Engineer: Which surface of the target does the binder cover? The target is the membrane lipoprotein lipid attachment site-containing protein from Klebsiella, possibly only one domain of it, and the binder is a nanobody. Residues are numbered sequentially along each chain, not by an antibody scheme.
Target sequence: MKKLFVLILSVLALSACKGEPSLSVKQGMYCTDYKTSRVDTTDGYSLDDASNDKVTYKNDQGFTVVIERYTNSKGTYSGVITTPSNVTKVECGPTPY
Starting nanobody: QVQLVESGGGVVQPGRSLRLSCAASGSISNILFMGWYRQAPGKQRELVASIPISDGSTNYADSVKGRFTISRDNSKNTMYLQMNSLKPEDTAVYYCYALAQYSVGGGPVGFARYWGQGTQVTVSS

Computed backbone of the complex, before any changes:
């Protein structure tokens, strides 16, 4: 009883303190480095992995984009695109589609 | 809501030049960068050149470096692509592109993409 209550309270406290991620894994995202790199997660990418902190999408060429699920101080979602040739920091945001 | 209108395409002989223009209108204050893409028959659309609004640093596809020059006239909200030493491989529909940011009342910053309708460039003898 007390042990179960403490476990439930610990789970609720962790959830309440961190809250739900502001980015749903179903949200279509566009990622850019403001130059050339861009990923539209609804176009050729599929969900590869997700945690409370990050979501990963992958395409059929093995390119990945990892997106943080909480906004940064700019109001975007920080992300990283990885290809066989490079790793690029990007900023991601929802698309109006 | 951004409108992009391309002009300057045409048919030219190899080795000649063309200058493409892209005029932006509408809600242009949120544009972050502009660029040119091209699509040849049976090929995927590829980036040719881009220019960020904020710092003016240009970027080019390797296949056009040294031949093409992107520039922007901030006072006219118009982007240009000077295409010199044109080759048959440059034959494509050229699209103007703009990336803009937007924000919905207290929500995250989003990105909107805008395309022109395209202008044909044909390089043939």
């Amino acid at each position: 009883m007390k042990k179960l209550f403490v476990l439930i309270l610990s789970v609720l406290a962790l959830s309440a303190c961190k809250g739900e991620p502001s980015l749903s894994v179903k949200q279509g995202m566009y990622c850019t480095d403001y130059k050339t790199s861009r990923v539209d997660t609804t176009d050729g990418y599929s969900l590869d992995d997700a945690s409370n902190d990050k979501v990963t999408y992958k395409n059929d060429q093995g390119f990945t984009v990892v997106i943080e699920r909480y906004t940064n101080s700019k109001g975007t979602y920080s992300g990283v695109i990885t290809t066989p040739s490079n790793v690029t920091k990007v900023e991601c945001g929802p698309t109006p589609y | 809501q951004v409108q992009l209108v391309e002009s300057g395409g045409g048919v030219v002989q190899p080795g000649r030049s063309l200058r493409l223009s892209c005029a932006a209108s509408g809600s242009i204050s949120n544009i972050l960068f502009m660029g040119w893409y091209r699509q040849a028959p049976g090929k995927q659309r590829e980036l040719v050149a881009s220019i960020p609004i904020s710092d003016g640093s240009t970027n080019y596809a390797d296949s056009v470096k040294g031949r093409f020059t992107i520039s922007r006239d901030n006072s006219k909200n118009t982007m240009y692509l000077q295409m010199n030493s044109l080759k048959p491989e440059d034959t494509a529909v050229y699209y103007c592109y703009a990336l803009a940011q937007y924000s919905v009342g207290g929500g995250p910053v989003g990105f909107a993409r805008y395309w022109g309708q395209g202008t044909q460039v044909t390089v043939s003898s």

Analyst: It covers a patch of strands and loops. Tyr30, Thr32, Tyr34, Lys35 and Thr36 run through its middle, with Arg38 and Asp40 adding charge, and Gly75, Tyr77 and the stretch from Cys92 to Pro96 completing it. The binder's CDR3 does most of the covering: its Phe111 packs among Tyr30, Thr32, Tyr34, Cys92 and Gly93, while its Arg113 forms a salt bridge with Asp40. CDR1 and CDR2 lie over Tyr34, Lys35 and Thr36. All of this, structures and binding outcomes alike, is computed; nothing has been measured at the bench.

Engineer: The first variant carries three swaps: Phe33 to Gln in CDR1, and Gly110 to Ile and Ala112 to Val in CDR3. Ranked against the starting design, which is predicted to bind more strongly?

Analyst: The variant is predicted to be stronger, so all three swaps carry forward. Phe33 packs on target Tyr34; Gln33 instead hydrogen-bonds to that residue's backbone. Gly110 makes only slight contact with Gly93 and Pro94, whereas Ile110 packs on Pro94 and Pro96. Position 112 keeps its packing on Pro96 and adds Tyr97. Some contacts go, including the hydrogen bond from binder Tyr97 to target Tyr30. The added greasy surface in CDR3 may help, but the three swaps can't be separated here.

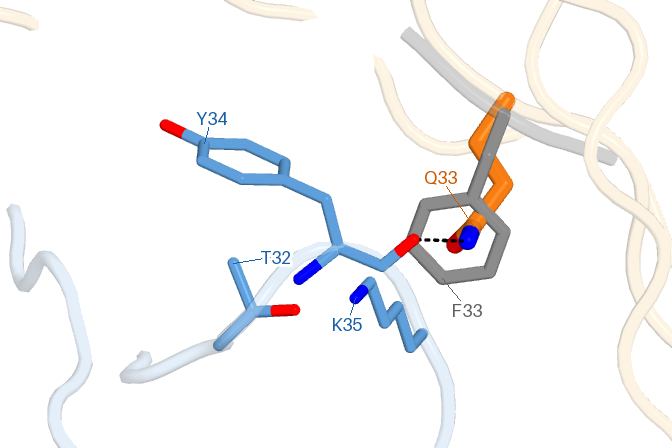
Close-up of Phe33 to Gln, with the old side chain in gray, the new one in orange and target residues Thr32, Tyr34 and Lys35 in blue. In every panel, a dashed line is a polar contact in that particular model; the text follows the consensus of the predictions, so the two can differ.

Engineer: Next, Phe111 to Glu in CDR3. Does this swap reduce predicted binding?

Analyst: Yes, it is predicted to reduce it by a large margin, and the running best stays. Phe111 packs on target Tyr30, Tyr34, Cys92 and Gly93, and its backbone hydrogen-bonds with Pro94 and Thr95. With Glu111 the model no longer settles on a dependable placement, so no new contacts can be read. A likely reason is that a charged chain suits this largely aromatic pocket poorly.

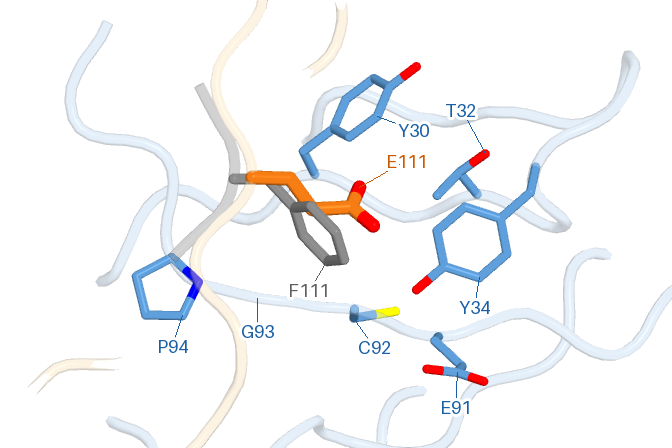
Phe111 to Glu, with the variant laid onto the earlier design's pose, near target residues Tyr30, Tyr34, Cys92, Gly93 and Pro94.

Engineer: What about Phe111 to Leu, which stays hydrophobic? In what direction, if any, does it move predicted binding?

Analyst: Downward, and far, by the prediction; Phe111 stays. Leu is greasy too, yet the modelled complex again loses its reliable arrangement. Leu lacks the aromatic ring that Phe111 sets against Tyr30 and Tyr34, so the ring itself probably matters here, not just hydrophobicity.

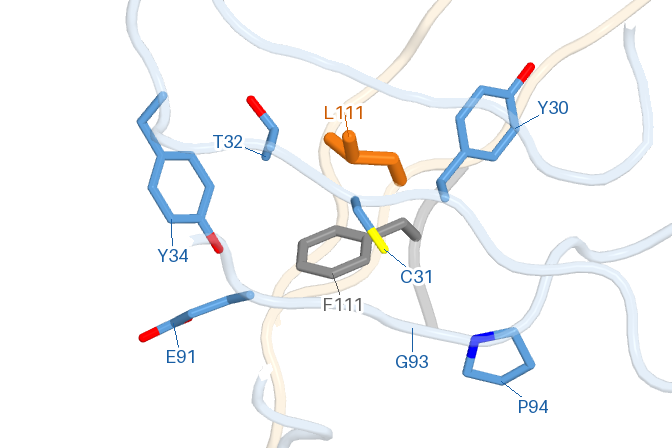
Phe111 to Leu, shown with target residues Tyr30, Tyr34, Gly93 and Pro94.

Engineer: Leu99, also in CDR3, to Arg. Is the interaction likely to be reinforced?

Analyst: No, the prediction has it strongly undermined, and Leu99 is kept. In the running best, Leu99 packs on target Tyr30. With Arg99 the binder has no trustworthy position on the target. Arg is longer and charged, which probably fits poorly where a compact greasy side chain sits against an aromatic one.

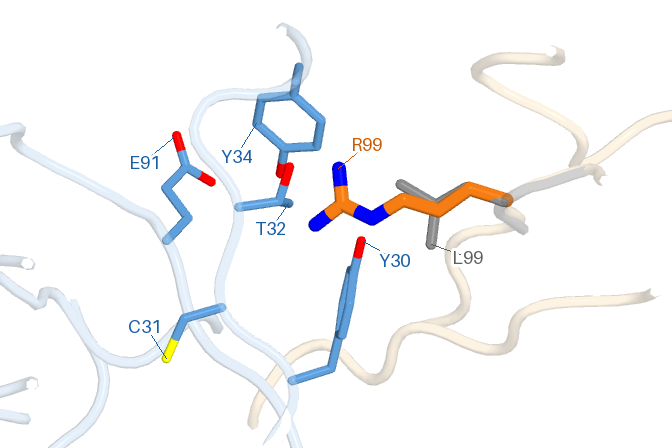
Leu99 to Arg, with the variant laid onto the earlier design's pose, near target residues Tyr30, Thr32 and Tyr34.

Engineer: Now three swaps together: Leu32 to Phe in CDR1, Ser50 to Asp in CDR2 and Phe111 to Leu in CDR3. Ranked against the running best, which is predicted to bind more strongly?

Analyst: The running best, by a wide margin, according to the prediction; none of the three is adopted. Before the swaps, Leu32 packs on Tyr34, Ser50 hydrogen-bonds to the backbone of Lys35, and Phe111 fills its aromatic pocket. Afterwards the model gives no interface worth reading. Phe111 to Leu has the same predicted effect alone, so it may be enough to explain the loss. What Phe32 and Asp50 do by themselves stays open.

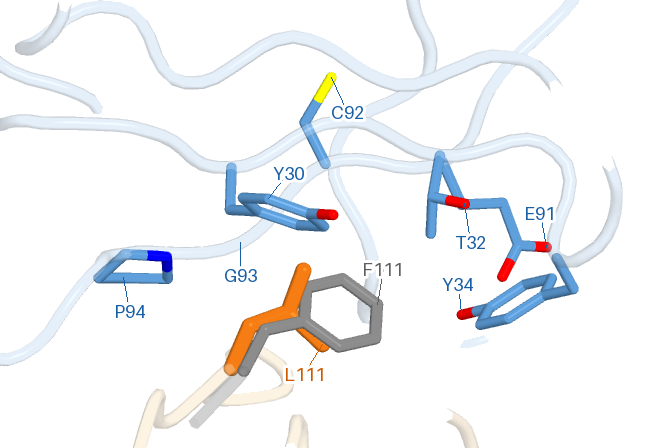
Phe111 to Leu in the triple variant, shown with target residues Tyr30, Tyr34, Cys92, Gly93 and Pro94.

Engineer: Another trio: Leu32 to Thr in CDR1, Asn59 to Ser in CDR2 and Arg113 to Leu in CDR3. Does this reduce predicted binding?

Analyst: Yes, the predicted drop is large, and the running best is unchanged. Leu32 packs on Tyr34, Asn59 packs on Lys35 and Thr36, and Arg113 packs on Tyr30 and Asp40 while holding a salt bridge with Asp40. The variant's pose is too uncertain to show what replaces them. Leu113 has no charge to pair with Asp40, a plausible part of the loss, but no share can be assigned among the three.

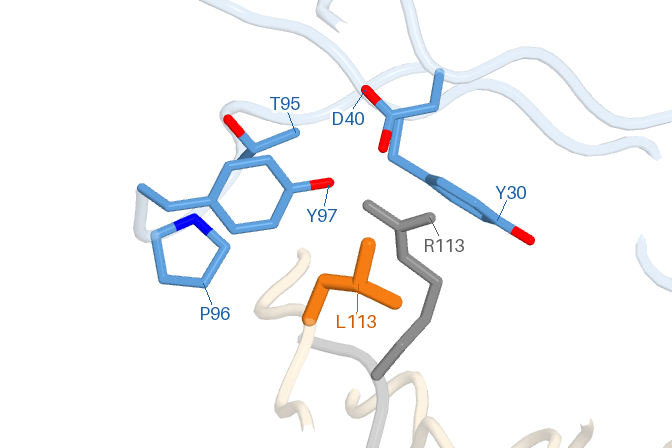
Arg113 to Leu, shown with target residues Tyr30, Asp40, Thr95, Pro96 and Tyr97.

Engineer: Tyr114 to Ser, at the far end of CDR3. In what direction, if any, does predicted binding move?

Analyst: Downward again, by a large predicted step, so Tyr114 remains. The contacts don't explain this one: Tyr114 has no lasting contact with the target, yet with Ser114 the modelled binder loses its settled placement. Perhaps the bulky aromatic side chain supports the loop from within the nanobody, though the contacts can't confirm that.

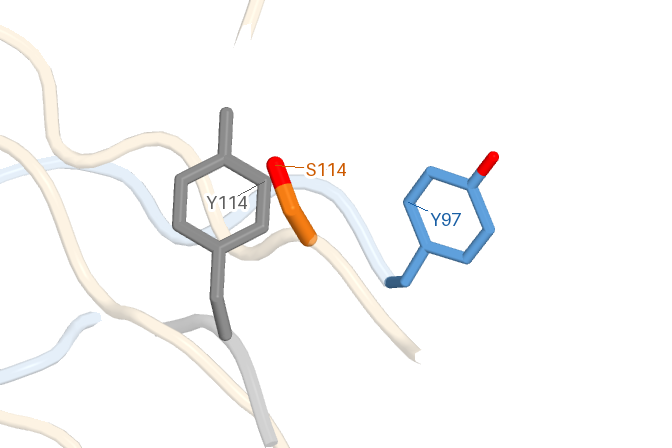
Tyr114 to Ser, shown with target residue Tyr97.

Engineer: Three at once: Leu32 to Tyr in CDR1, Ser50 to Pro in CDR2 and Phe111 to Ile in CDR3. Is the interaction likely to be reinforced?

Analyst: No, it is predicted to be badly undermined, and all three are set aside. Leu32's packing on Tyr34, Ser50's hydrogen bond to the Lys35 backbone and Phe111's pocket contacts are all at stake, and the model offers no firm pose in their place. Ile111, like Leu, is greasy but has no ring, which fits the earlier pattern. Still, this variant doesn't isolate it from Tyr32 or Pro50.

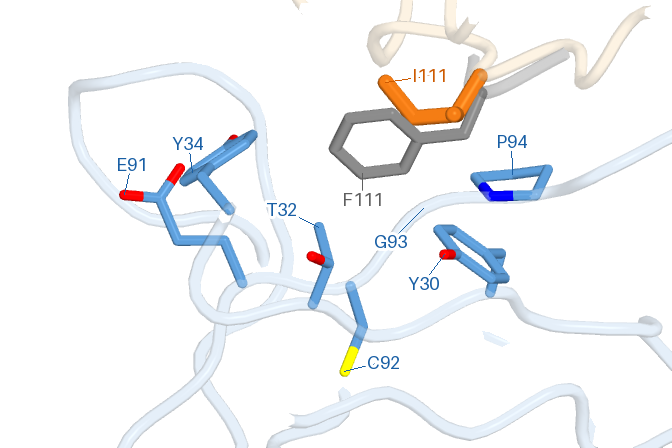
Phe111 to Ile, with the variant laid onto the earlier design's pose, near target residues Tyr30, Tyr34, Cys92, Gly93 and Pro94.

Engineer: Val112 back to Ala, in CDR3. Ranked against the running best, which is predicted to bind more strongly?

Analyst: The running best is predicted to bind more strongly; the loss is plain, though not a collapse. Val112 stays. Both side chains pack on target Pro96 and Tyr97, so the list of contacts doesn't change. The likely difference is size: Ala offers less greasy surface to the same two residues. This also isolates one member of the opening trio, suggesting that Val112 contributes to that design's predicted strength.

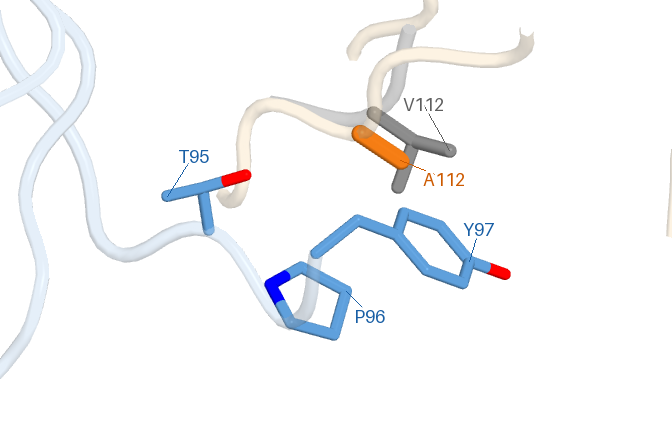
Val112 to Ala, shown with target residues Thr95, Pro96 and Tyr97.

Engineer: Phe111 to Thr, a small polar replacement. Does it reduce predicted binding?

Analyst: Yes, heavily, according to the prediction, and Phe111 is retained. The packing on Tyr30, Tyr34, Cys92 and Gly93 has no readable successor, because the complex isn't placed with any confidence. Thr is both smaller than Phe and without its ring, so it probably can't fill the same space.

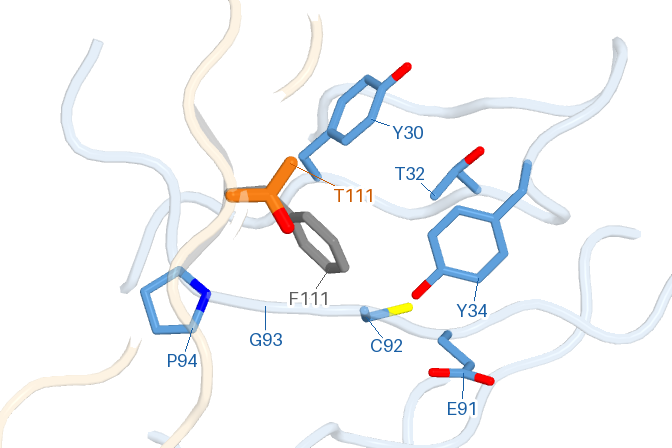
Phe111 to Thr, with the variant laid onto the earlier design's pose, near target residues Tyr30, Tyr34, Cys92, Gly93 and Pro94.

Engineer: Gln33 to Pro, in CDR1. In what direction, if any, does predicted binding move?

Analyst: Sharply downward in the prediction, so Gln33 stays. Its side chain hydrogen-bonds to the backbone of target Tyr34. Pro has no polar side chain to make that bond, which may account for some of the loss. The variant has no dependable pose to show more.

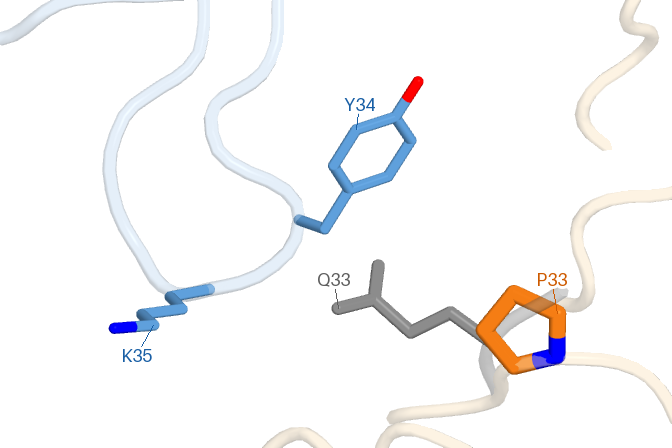
Gln33 to Pro, with the variant laid onto the earlier design's pose, near target residues Tyr34 and Lys35.

Engineer: Pro52 to Asn, in CDR2. Is the interaction likely to be reinforced?

Analyst: Yes, it is predicted to be reinforced, and Asn52 joins the running best. Pro52 has no steady contact with the target, while the side chain of Asn52 hydrogen-bonds to the backbone of Tyr34. There is a price: Leu32 no longer packs on Tyr34, Ser50 loses its bond to the Lys35 backbone, and Val112 lets go of Tyr97. The new polar contact presumably outweighs these.

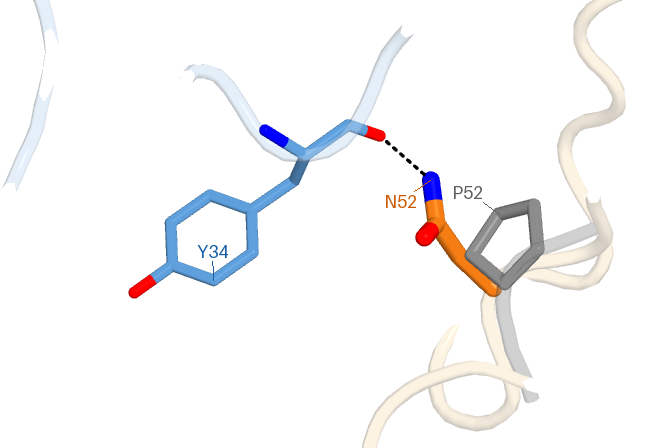
Pro52 to Asn, shown with target residue Tyr34.

Engineer: Asn59 to Arg, also in CDR2. Ranked against the running best, which is predicted to bind more strongly?

Analyst: The running best, by a large predicted margin, and Asn59 is kept. Asn59 hydrogen-bonds to the backbone of Tyr34 and packs on Lys35. Arg59 instead bonds to the backbones of Thr41 and Asp43 and packs on Tyr45, with the whole binder modelled in a different pose. Arg is larger and would bring a second positive charge near Lys35, which may disfavor the original arrangement.

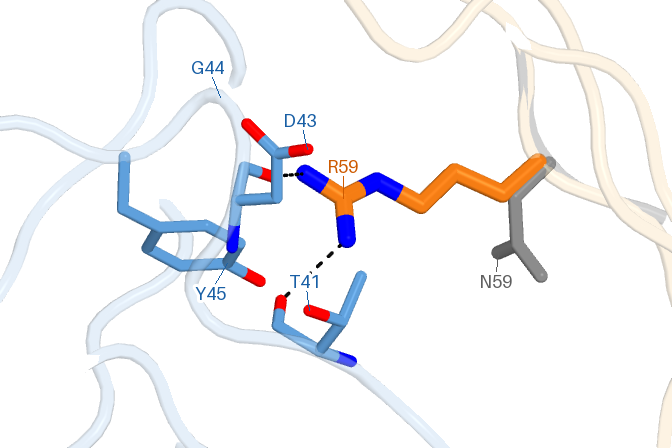
Asn59 to Arg, with the old binder laid onto the new pose, near target residues Thr41, Asp43 and Tyr45.

Engineer: Gln101 to Ser, in CDR3. Does it reduce predicted binding?

Analyst: No, it is predicted to increase it, and Ser101 carries forward. Gln101 only grazes target Tyr34, and Ser101 has no steady contact at all. The gain therefore can't be read from the contacts. They show only that little is given up when the longer side chain goes.

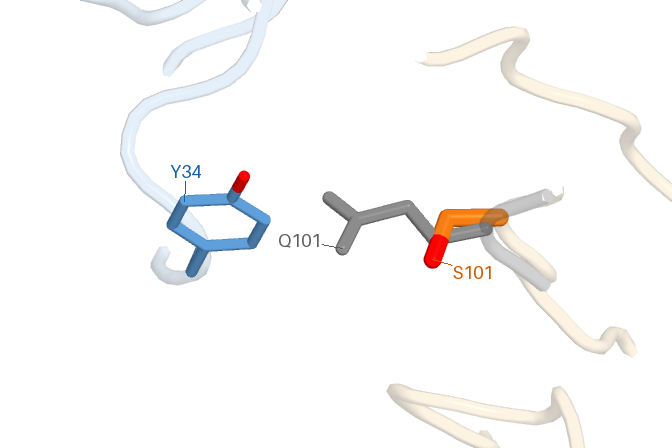
Gln101 to Ser, shown with target residue Tyr34.

Engineer: Ser54 to Asp, in CDR2. In what direction, if any, does predicted binding move?

Analyst: In no clear direction; it is predicted to stay about where it is, and Ser54 is kept. Neither side chain has a steady contact with the target, so the added negative charge probably sits too far from the interface to matter much.

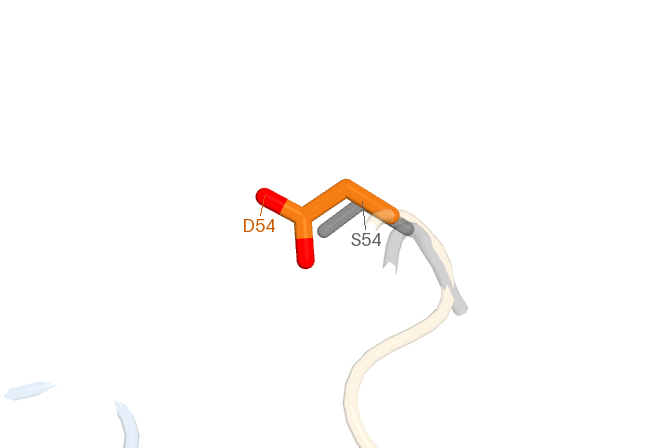
Ser54 to Asp, where no target residue is close enough to be drawn.

Engineer: Phe111 to Leu again, now in a background that includes Asn52 and Ser101. Is the interaction likely to be reinforced?

Analyst: No, it is again predicted to be severely undermined, and Phe111 stays. The same packing and backbone hydrogen bonds are at stake, and again the model can't place the variant securely. The improved background doesn't rescue Leu111, consistent with a need for the aromatic ring.

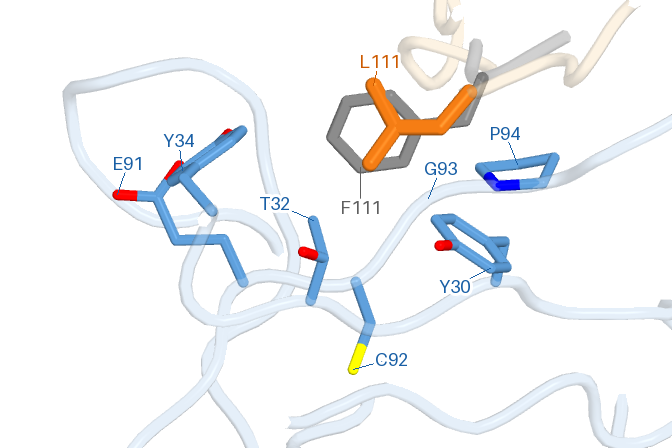
Phe111 to Leu in the later background, with the variant laid onto the earlier design's pose, near target residues Tyr30, Tyr34, Cys92, Gly93 and Pro94.

Engineer: Arg113 to Tyr, in CDR3. Ranked against the running best, which is predicted to bind more strongly?

Analyst: The running best, and the predicted gap is large; Arg113 is retained. Arg113 packs on Tyr30 and Asp40, forms a salt bridge with Asp40 and hydrogen-bonds to Thr95. Tyr113 still packs on both residues, adds Tyr97 and hydrogen-bonds to Asp40, but it carries no positive charge. Losing the charge pairing is the likeliest reason, since so much other contact survives. Leu99 also loses its packing on Tyr34.

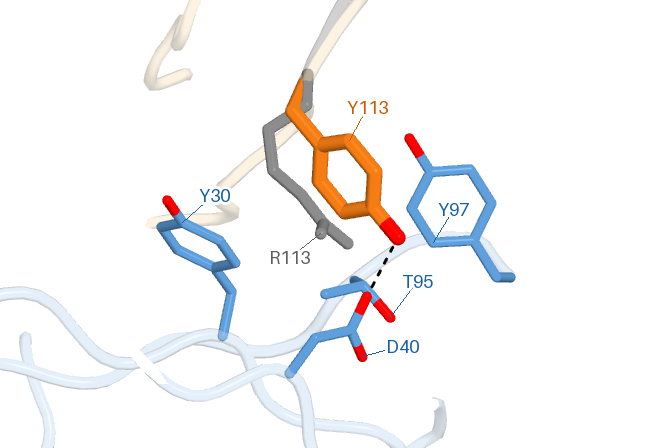
Arg113 to Tyr, shown with target residues Tyr30, Asp40, Thr95 and Tyr97.

Engineer: Which design stands at the end, and how does it compare with the start?

Analyst: The best is the one carrying Phe33 to Gln, Pro52 to Asn, Gln101 to Ser, Gly110 to Ile and Ala112 to Val. It is predicted to bind far more strongly than the starting design, with a confidently modelled interface.
Final design: QVQLVESGGGVVQPGRSLRLSCAASGSISNILQMGWYRQAPGKQRELVASINISDGSTNYADSVKGRFTISRDNSKNTMYLQMNSLKPEDTAVYYCYALASYSVGGGPVIFVRYWGQGTQVTVSS

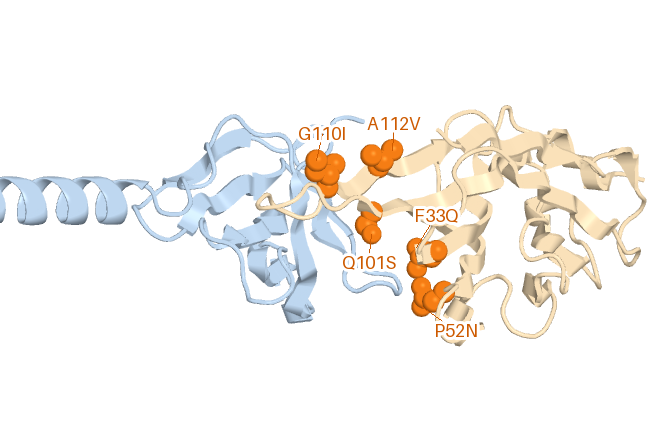
The whole final complex, with the target in pale blue, the binder in pale orange and the side chains that differ from the start as orange spheres.

Engineer: So what does this target want from a binder?

Analyst: The predictions favor a CDR3 anchored by an aromatic side chain at 111, set among Tyr30, Tyr34, Cys92 and Gly93. Glu, Leu and Thr each fail there alone, and Ile fails in company. Position 113 needs a positive charge facing Asp40; Tyr's hydrogen bond isn't a sufficient substitute. Position 99 favors compact and greasy Leu over Arg, and position 112 favors Val over Ala against Pro96. Ile110 also packs on Pro96, but its own share is untested.

Around Tyr34, polar side chains that reach the backbone look useful: Gln33 rather than Pro, and Asn52 rather than Pro. Gln33's advantage over the original Phe is unproven, because that swap came with two others. Asn59 is best not replaced by Arg, which shifts the predicted pose.

Contacts aren't the whole story. Tyr114 is worth keeping and Ser101 is favored, though neither touches the target steadily, while Ser54 tolerates Asp without clear gain. Leu32 and Ser50 were changed only alongside other residues, so their own preferences remain unknown.